Target, ureidoglycolate hydrolase from Acidobacteriota: MNVVRLKVQPMTRESFAPFGVLIDSRGSVEIDLGEGRPSLTGATSEWRPLRFDFMARHKRTMQVFSPLASSASIIAVAPPNDADAPEVEKILAFLVDGRLPYAYHKGTWHTPPFPVKEWSSYLVVDRAGTLDDDWELVDLKATHQKVFEIEL

Starting design, a 66-residue minibinder: MVIKKIMKMYAKNMERLSKEIKDVIDSDDGSDLDKIIELLEELVENDEDRKESIKQFKKNPNYFYS

A model of the two together, with the target as the first chain:
């Protein structure tokens, strides 16, 4: 079992572009939710070790994460691809500072947010029912014999 | 449901690791003690991750929302 270490990096519009859109004060972002009704979901993650061995994607909807209460988090992501697993060499970790929303492209591989402190809260906008009918989970321990640790 | 898919992942891993351990043990040369230990450690980690996921889901059903 190989441990891959990811150094966390700042999220900018430019650095995040392969994975999605950082929604900053420079205009509006059109969000393609595909066919269906939009859904707005509140979620809170409790702190956990900066370690993961699975990722998920949604191919039919973009997905917006809007931090609440200025709560900071860390995410791991890989670009969309036509394979059934992420390109492990392209997995990056980003600091979400809790001030700006971000949106994943359709198909971006990702983890749930990792709170920096005890918890992070966020509002998610996606197509209703996405986690039932458009949620692909890949176990990287099983497919690639890799576990990922994120370093601050 | 997200929790069902995650529990299925852990169950598949338990099944796979148990089979790999059995296959190594059934080997005639018995040369793979280090491999058996490695596989047993993975089995323990998988079960601990499963338990932690259940604990977090009970606290917050949206824990895995992403």
């Amino acid at each position: 079992m190989n441990v891959v270490r990811l150094k966390v990096q700042p999220m900018t519009r430019e650095s995040f572009a392969p994975f999605g859109v950082l929604i900053d004060s420079r205009g509006s972002v059109e969000i393609d939710l595909g066919e269906g009704r939009p859904s707005l979901t509140g979620a809170t993650s409790e702190w956990r070790p900066l370690r993961f061995d699975f990722m998920a994607r949604h191919k039919r909807t973009m997905q917006v994460f809007s931090p609440l209460a200025s709560s900071a988090s860390i995410i791991a992501v890989a670009p969309p691809n036509d394979a059934d697993a992420p390109e492990v060499e392209k997995i990056l970790a980003f600091l979400v500072d809790g001030r700006l929303p971000y949106a994943y492209h359709k198909g971006t591989w990702h983890t749930p947010p990792f709170p920096v402190k005890e918890w992070s809260s966020y509002l998610v906008v996606d197509r209703a029912g996405t986690l039932d009918d458009d949620w692909e989970l890949v176990d990287l321990k099983a497919t690639h014999q890799k576990v990922f640790e994120i370093e601050l | 449901m997200v929790i069902k898919k995650i529990m299925k992942m852990y169950a598949k891993n338990m099944e796979r690791l148990s089979k790999e351990i059995k296959d190594v043990i059934d080997s005639d040369d018995g040369s793979d003690l280090d491999k058996i230990i490695e596989l047993l450690e993975e089995l323990v980690e998988n079960d601990e991750d499963r338990k932690e996921s259940i604990k977090q889901f009970k606290k917050n059903p949206n824990y895995f929302y992403s």

The site was a set of target strands and their neighbouring loops. It offered hydrophobic side chains, including F54, V124, L131, W135 and L137, among charged ones such as E46, R48, R51, D53, D126, D139 and K141. The binder met it with two helices and a C-terminal loop. All structures and changes in binding described here were computed from modelled interfaces, and none was measured. Each variant was made from the best design so far, called the template, and compared with it.

The first variant carried Y63->L in the binder's loop, where the tyrosine only grazed target S45, E46, R48 and P112. When this mutation was applied, binding was predicted to go down. The variant could not be placed on the target with confidence. The ring may have helped shape the loop, but its light contacts did not explain the loss.

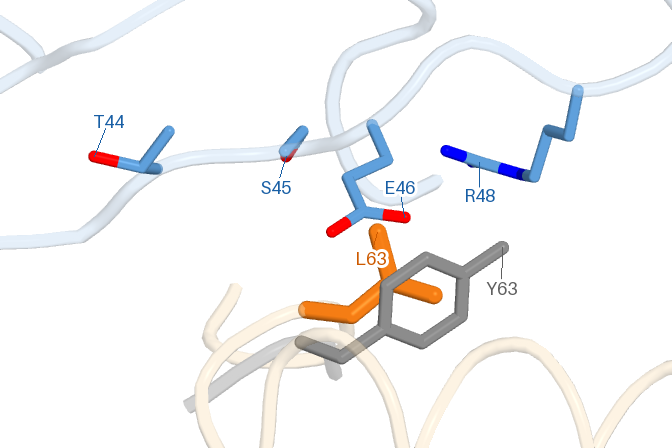
Binder Y63->L near target T44, S45, E46 and R48, with the old side chain gray, the new one orange and target residues blue. Here and below, any dashes link polar atoms that lie close in one sampled model; only those that persist from model to model count as bonds in the text.

R16->W replaced an arginine on helix 1 that rested against target A142. The binder with this mutation was a weaker predicted hit than the template, and its position on the target was uncertain. A rigid, bulky indole probably suited this spot less well than a flexible charged chain.

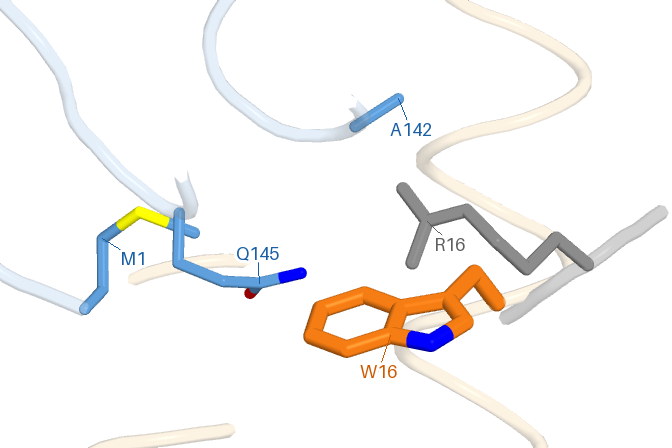
Binder R16->W beside target M1, A142 and Q145.

Y10->V, also on helix 1, removed a tyrosine that had no consistent contact with the target. The thing to know about this mutation is that it weakened the predicted interaction. No reliable complex emerged, and the starting contacts gave no reason. Valine's branched side chain is a poor helix former, which may have contributed.

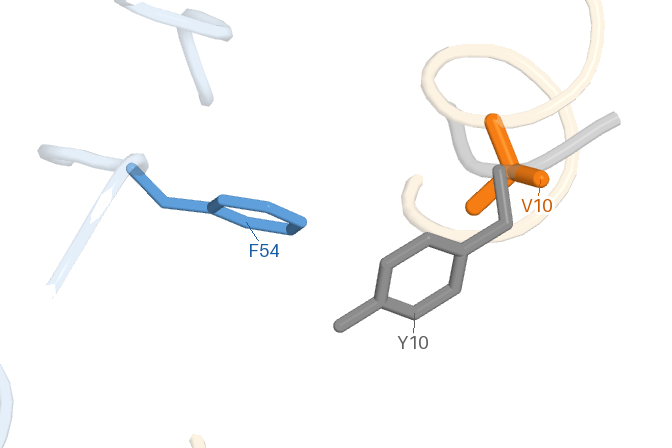
Binder Y10->V with target F54.

N60->L and S66->L came together in the loop. Binder N60 had hydrogen-bonded to the backbone of target T44, while binder S66 lay against target P112 and made backbone hydrogen bonds with target H58 and W135. With both applied, computed binding fell. There was no dependable structure to inspect, and the loss could not be assigned to either mutation.

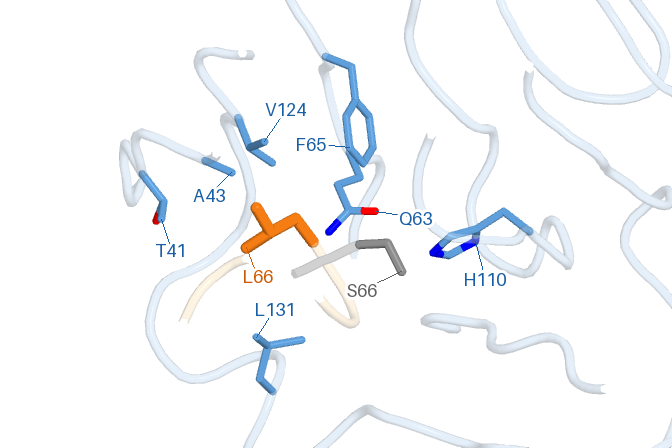
Binder S66->L among target T41, A43, Q63, F65, H110, V124 and L131.

K5->A and I6->A shortened neighbouring helix 1 residues that both leaned on target W135, with the lysine also hydrogen-bonding to its backbone. This variant was a weaker hit than the template in the prediction, and its binding mode was unresolved. Alanines probably covered too little of the tryptophan, although the share of each mutation was unknown.

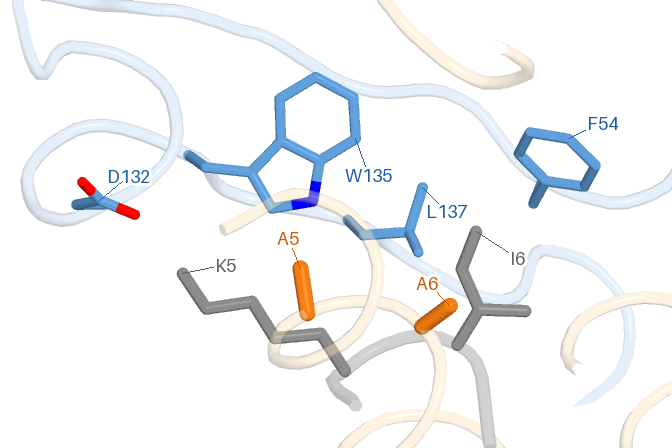
Binder K5->A and I6->A near target F54, D132, W135 and L137.

Y65->L changed a loop tyrosine that hydrogen-bonded to target T41 and D126 and sat against target T41, V124 and L131. This mutation strengthened the modelled interaction, and the variant became the template. The leucine still touched T41 and L131 but made neither hydrogen bond. Elsewhere, binder I6 reached target L137, and binder Y10 gained packing and a hydrogen bond with target D53. Binder R16, K59 and N60 lost their respective links to target A142, E46 and the T44 backbone. A slimmer, nonaromatic side chain may have let the whole binder settle differently.

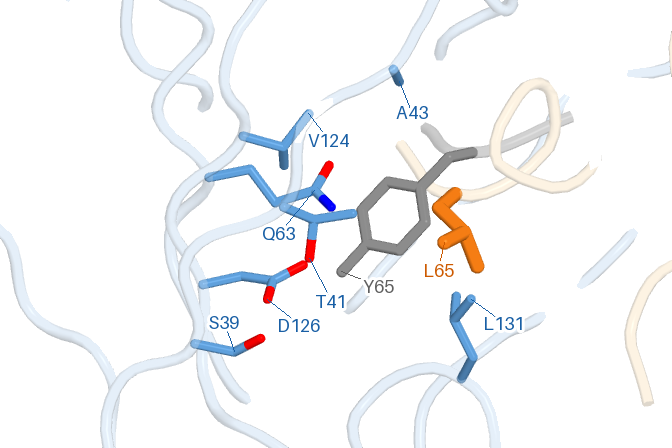
Binder Y65->L among target T41, V124, D126 and L131.

E42->Y replaced a helix 2 glutamate that lay against target M1. When it was applied, predicted binding dropped sharply, and no trustworthy placement was found. The ring may have been too large beside the target's N-terminus, or the negative charge may have been useful near that terminus and target K141.

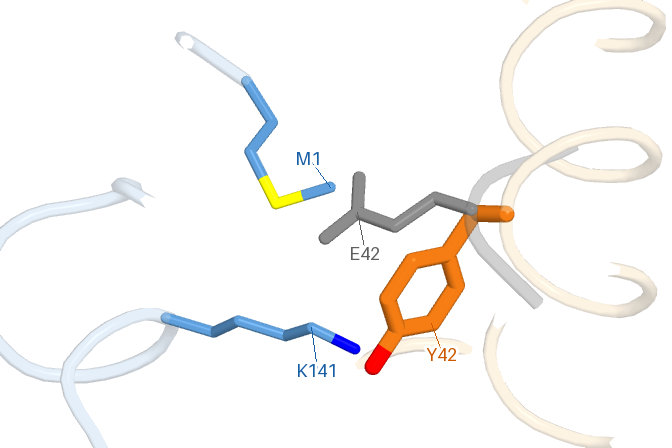
Binder E42->Y, laid onto the earlier design's pose, near target M1 and K141.

S66->T added a methyl group to the binder's terminal residue, which in this template touched target F65. The variant was predicted to be a comparable hit and was not kept. The threonine contacted target F65 and Y122 and made backbone hydrogen bonds with target H58, Q63 and H110. A richer set of contacts therefore did not by itself make a better design.

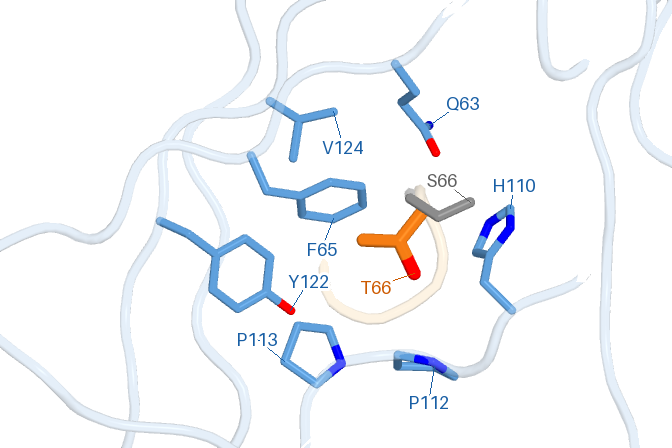
Binder S66->T near target Q63, F65, H110 and Y122.

L65->K put a positive charge in the loop where leucine had rested on target T41 and L131. The thing to know here is that the predicted interaction became much stronger, and this variant took over as the template. The lysine kept those contacts, reached target V124, and formed a salt bridge with target D126 and a backbone hydrogen bond with target Q63. Binder S66 also came against target Y122. Lysine probably suited the mixed character of this spot, laying its methylene chain along the hydrophobic residues while its amine paired with the aspartate.

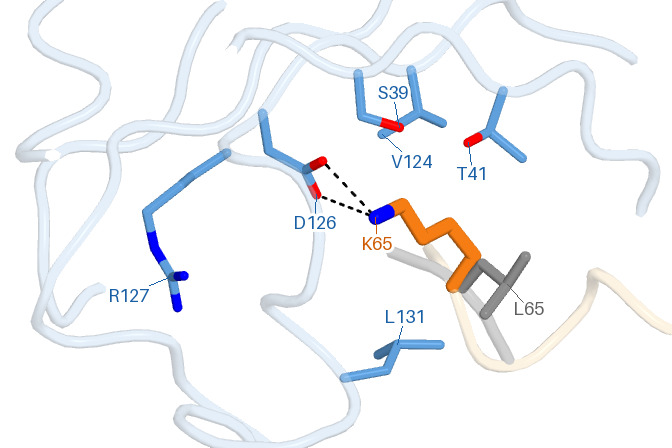
Binder L65->K among target T41, V124, D126 and L131.

E52->D shortened a helix 2 glutamate that lay along target R48, without changing its charge. With this mutation applied, binding was expected to go down. The aspartate had no lasting contact with the target, binder Q56 no longer rested on R48, and binder Y10 lost its hold on target D53. Negative charge alone was apparently insufficient, and the reach of glutamate seemed to matter.

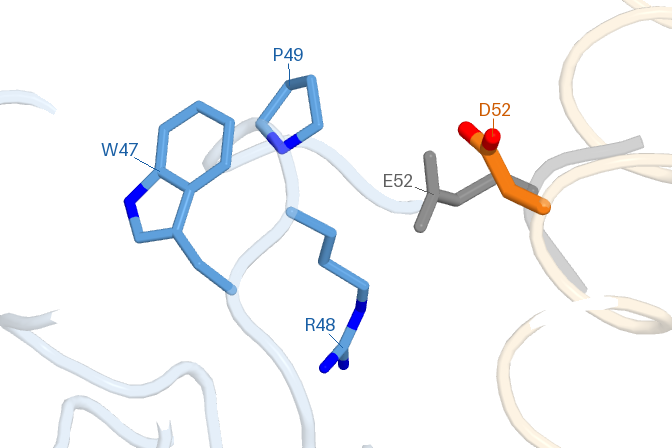
Binder E52->D beside target W47, R48 and P49.

N13->R lengthened a helix 1 residue that hydrogen-bonded to target D139. The resulting binder was a comparable predicted hit, so the template stayed. The arginine formed salt bridges with target D53 and D139 and bonded to the D53 backbone, but it also pressed against the like-charged target K141. Binder E45 gained a salt bridge with K141, while binder Y10 and E38 lost their hydrogen bonds to target D53 and M1. The gains and losses plausibly cancelled.

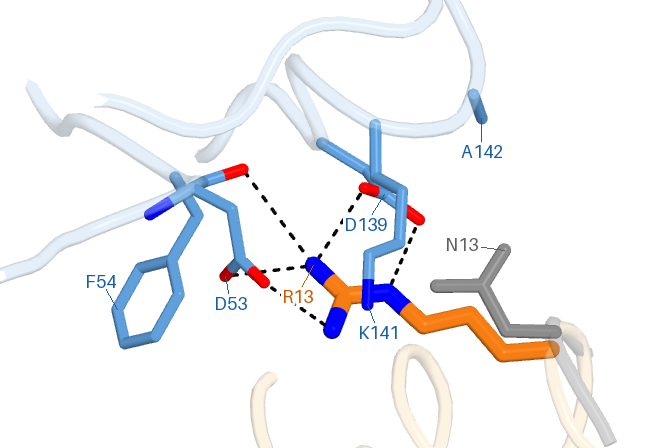
Binder N13->R near target D53, F54, D139, K141 and A142.

E52->H returned to the helix 2 glutamate lying along target R48. This mutation greatly weakened the computed interaction. The histidine still touched R48, and binder K59 regained its salt bridge with target E46, but binder Y10 and D49 lost contacts with target D53. Together with the aspartate variant, this suggested that the position needed both length and negative charge beside the arginine, although no salt bridge was seen there.

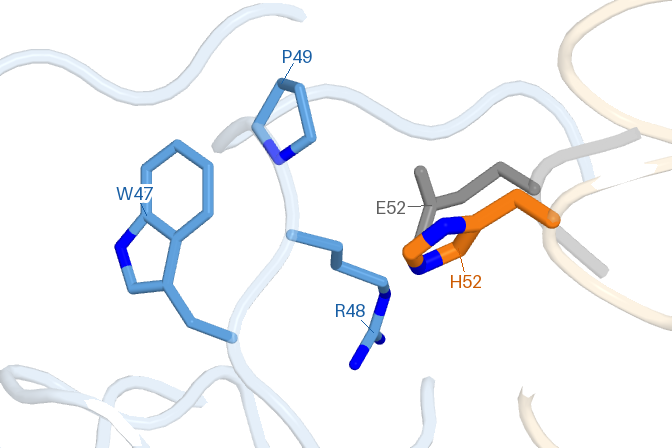
Binder E52->H beside target W47, R48 and P49.

Q56->H, a turn further along helix 2, replaced a glutamine that hydrogen-bonded to the backbone of target E46 and nestled against target E46 and R48. When it was applied, predicted binding fell steeply, and the complex could not be modelled with confidence. A shorter, stiffer imidazole was probably unable to reproduce the reach and angle of the amide's hydrogen bond.

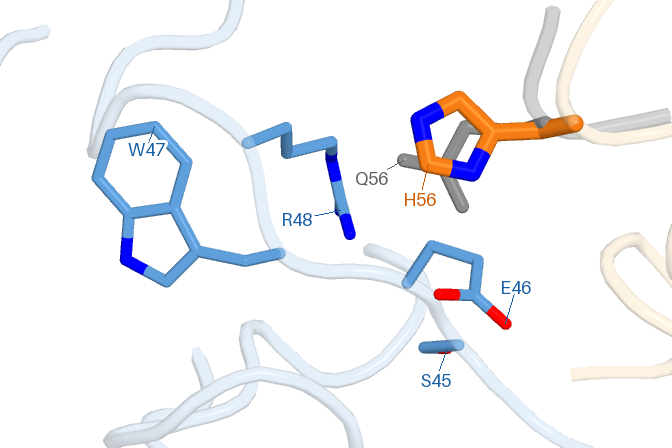
Binder Q56->H near target S45, E46, W47 and R48.

V2->L enlarged a residue at the start of helix 1 that sat on target L131 and W135. The binder with this mutation was a weaker predicted hit than the template. The leucine touched the same residues, so the contacts did not account for the result. The compact valine may simply have matched the surface better.

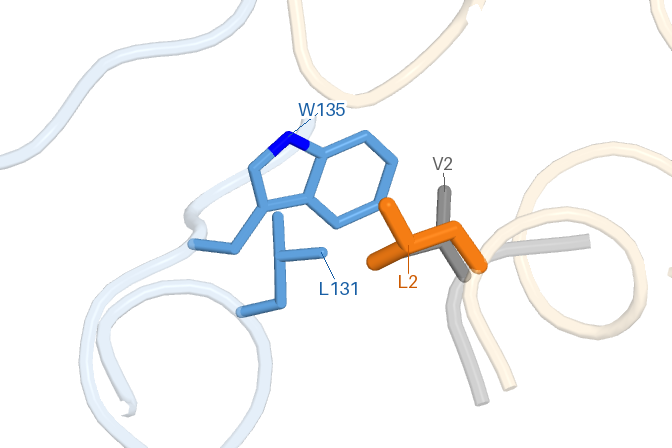
Binder V2->L against target L131 and W135.

E38->Y and S53->N were made together on helix 2. Binder E38 had hydrogen-bonded to the backbone of target M1, and binder S53 had only brushed target F54. The thing to know about this pair is that it strengthened the predicted interaction, and both mutations entered the template. The tyrosine kept the bond to the M1 backbone, and the asparagine remained at the fringe of F54. These contacts did not explain the gain, and neither mutation could be credited alone.

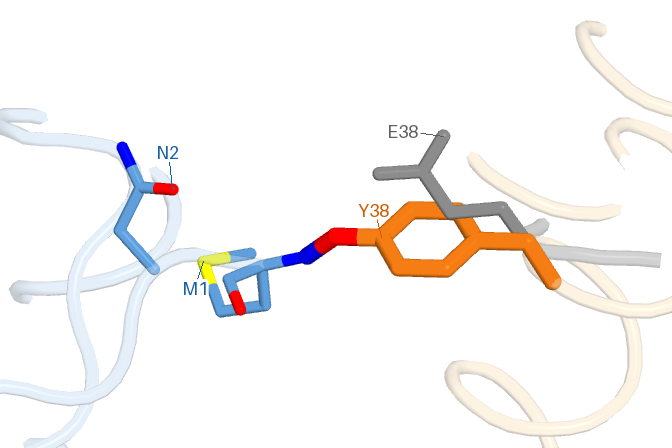
Binder E38->Y beside target M1 and N2.

F64->L removed an aromatic ring in the loop that lay against target F54. With it applied, computed binding stayed about flat, and the template kept its phenylalanine. The leucine only skimmed target F54, P112, L131 and W135. Binder S66 gained backbone hydrogen bonds with target H58, Q63 and H110, while binder K65 lost its own with Q63 and binder D49 came off target D53. A rearranged loop may have made up for the looser packing.

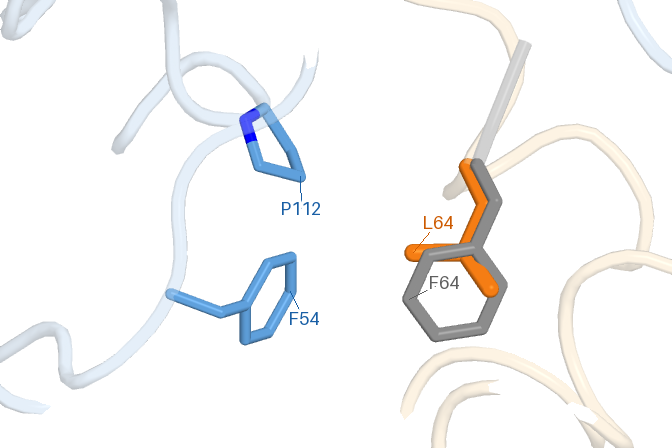
Binder F64->L near target F54 and P112.

M9->F changed a helix 1 methionine that lay across target F54, L137 and D139. This binder was a far weaker predicted hit than the template. The phenylalanine touched target L137, V138 and D139 but not F54. Binder I6 lost target F54 and L137, and binder Y10 lost its hydrogen bond to target D53. New contacts from binder R16 and Y38 did not compensate. The rigid ring probably could not fit where the flexible methionine had, and displaced the helix from the hydrophobic patch.

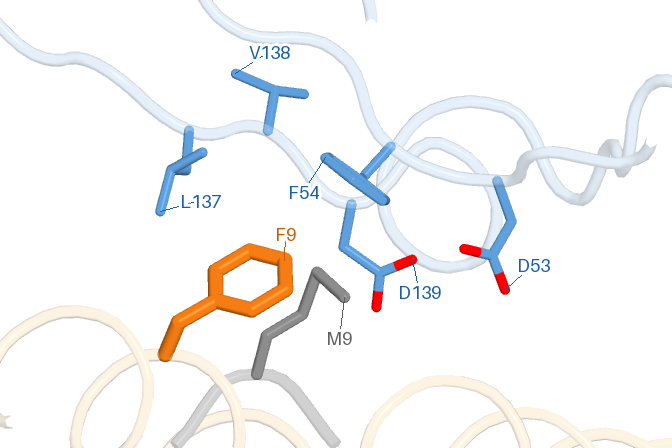
Binder M9->F among target D53, F54, L137, V138 and D139.

S66->L, this time alone, replaced the terminal serine, which now touched target F65 and Y122 and hydrogen-bonded to the latter. When it was applied, binding was predicted to stay level, and the serine was retained. The leucine spread over target A43, T44, S45, F65, P112, P113 and Y122, but the hydrogen bond was gone and binder F64 left target F54, which may have offset the added packing. This tolerance hinted that N60->L had been the costly part of the earlier pair, though the template had changed since then.

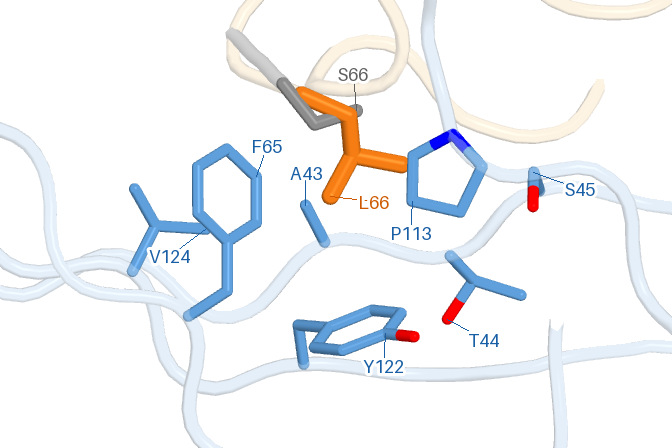
Binder S66->L among target A43, T44, S45, F65, P113 and Y122.

The best design carried E38->Y, S53->N and Y65->K, the lysine having arrived by way of leucine. It was predicted to bind far better than the starting design, and its interface was modelled with confidence.

Final sequence: MVIKKIMKMYAKNMERLSKEIKDVIDSDDGSDLDKIIYLLEELVENDEDRKENIKQFKKNPNYFKS

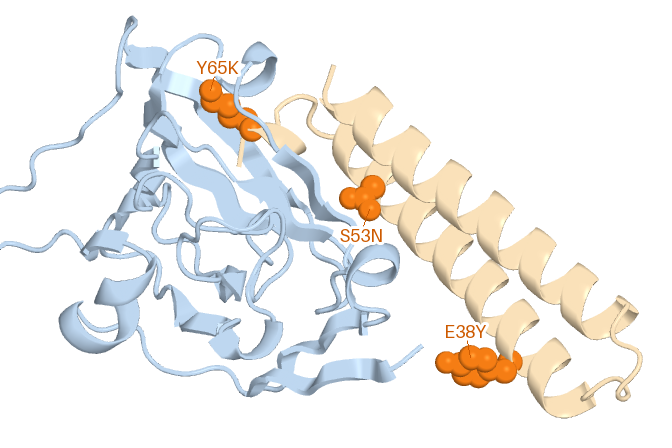
The whole final complex, with the target pale blue, the binder pale orange and the side chains that differ from the start as orange spheres.

The predictions most clearly favored a long, flexible, positive side chain at binder position 65, able to lie along target T41, V124 and L131 and pair with target D126. On helix 1 they favored compact V2, the K5 and I6 pair, and pliable M9 over the patch formed by target F54, L131, W135 and L137, with binder Y10 bonding to target D53. On helix 2 they favored glutamate at 42 by target M1, glutamate at 52 along target R48, and glutamine at 56 against the backbone of target E46. Binder Y38 and N53 were supported only as a pair. Binder E45 and D49 formed salt bridges with target R51, and D49 also with target K141, but neither was varied.

The predictions disfavored new rings at binder positions 9, 16, 42, 52 and 56, leucine at 2, and the smaller residues tried at 10, 52, 63 and jointly at 5 and 6. Leucines at 60 and 66 together also fared poorly. Positions 13, 64 and 66 accepted the single mutations tried without a predicted benefit, even where those added salt bridges, hydrogen bonds or packing.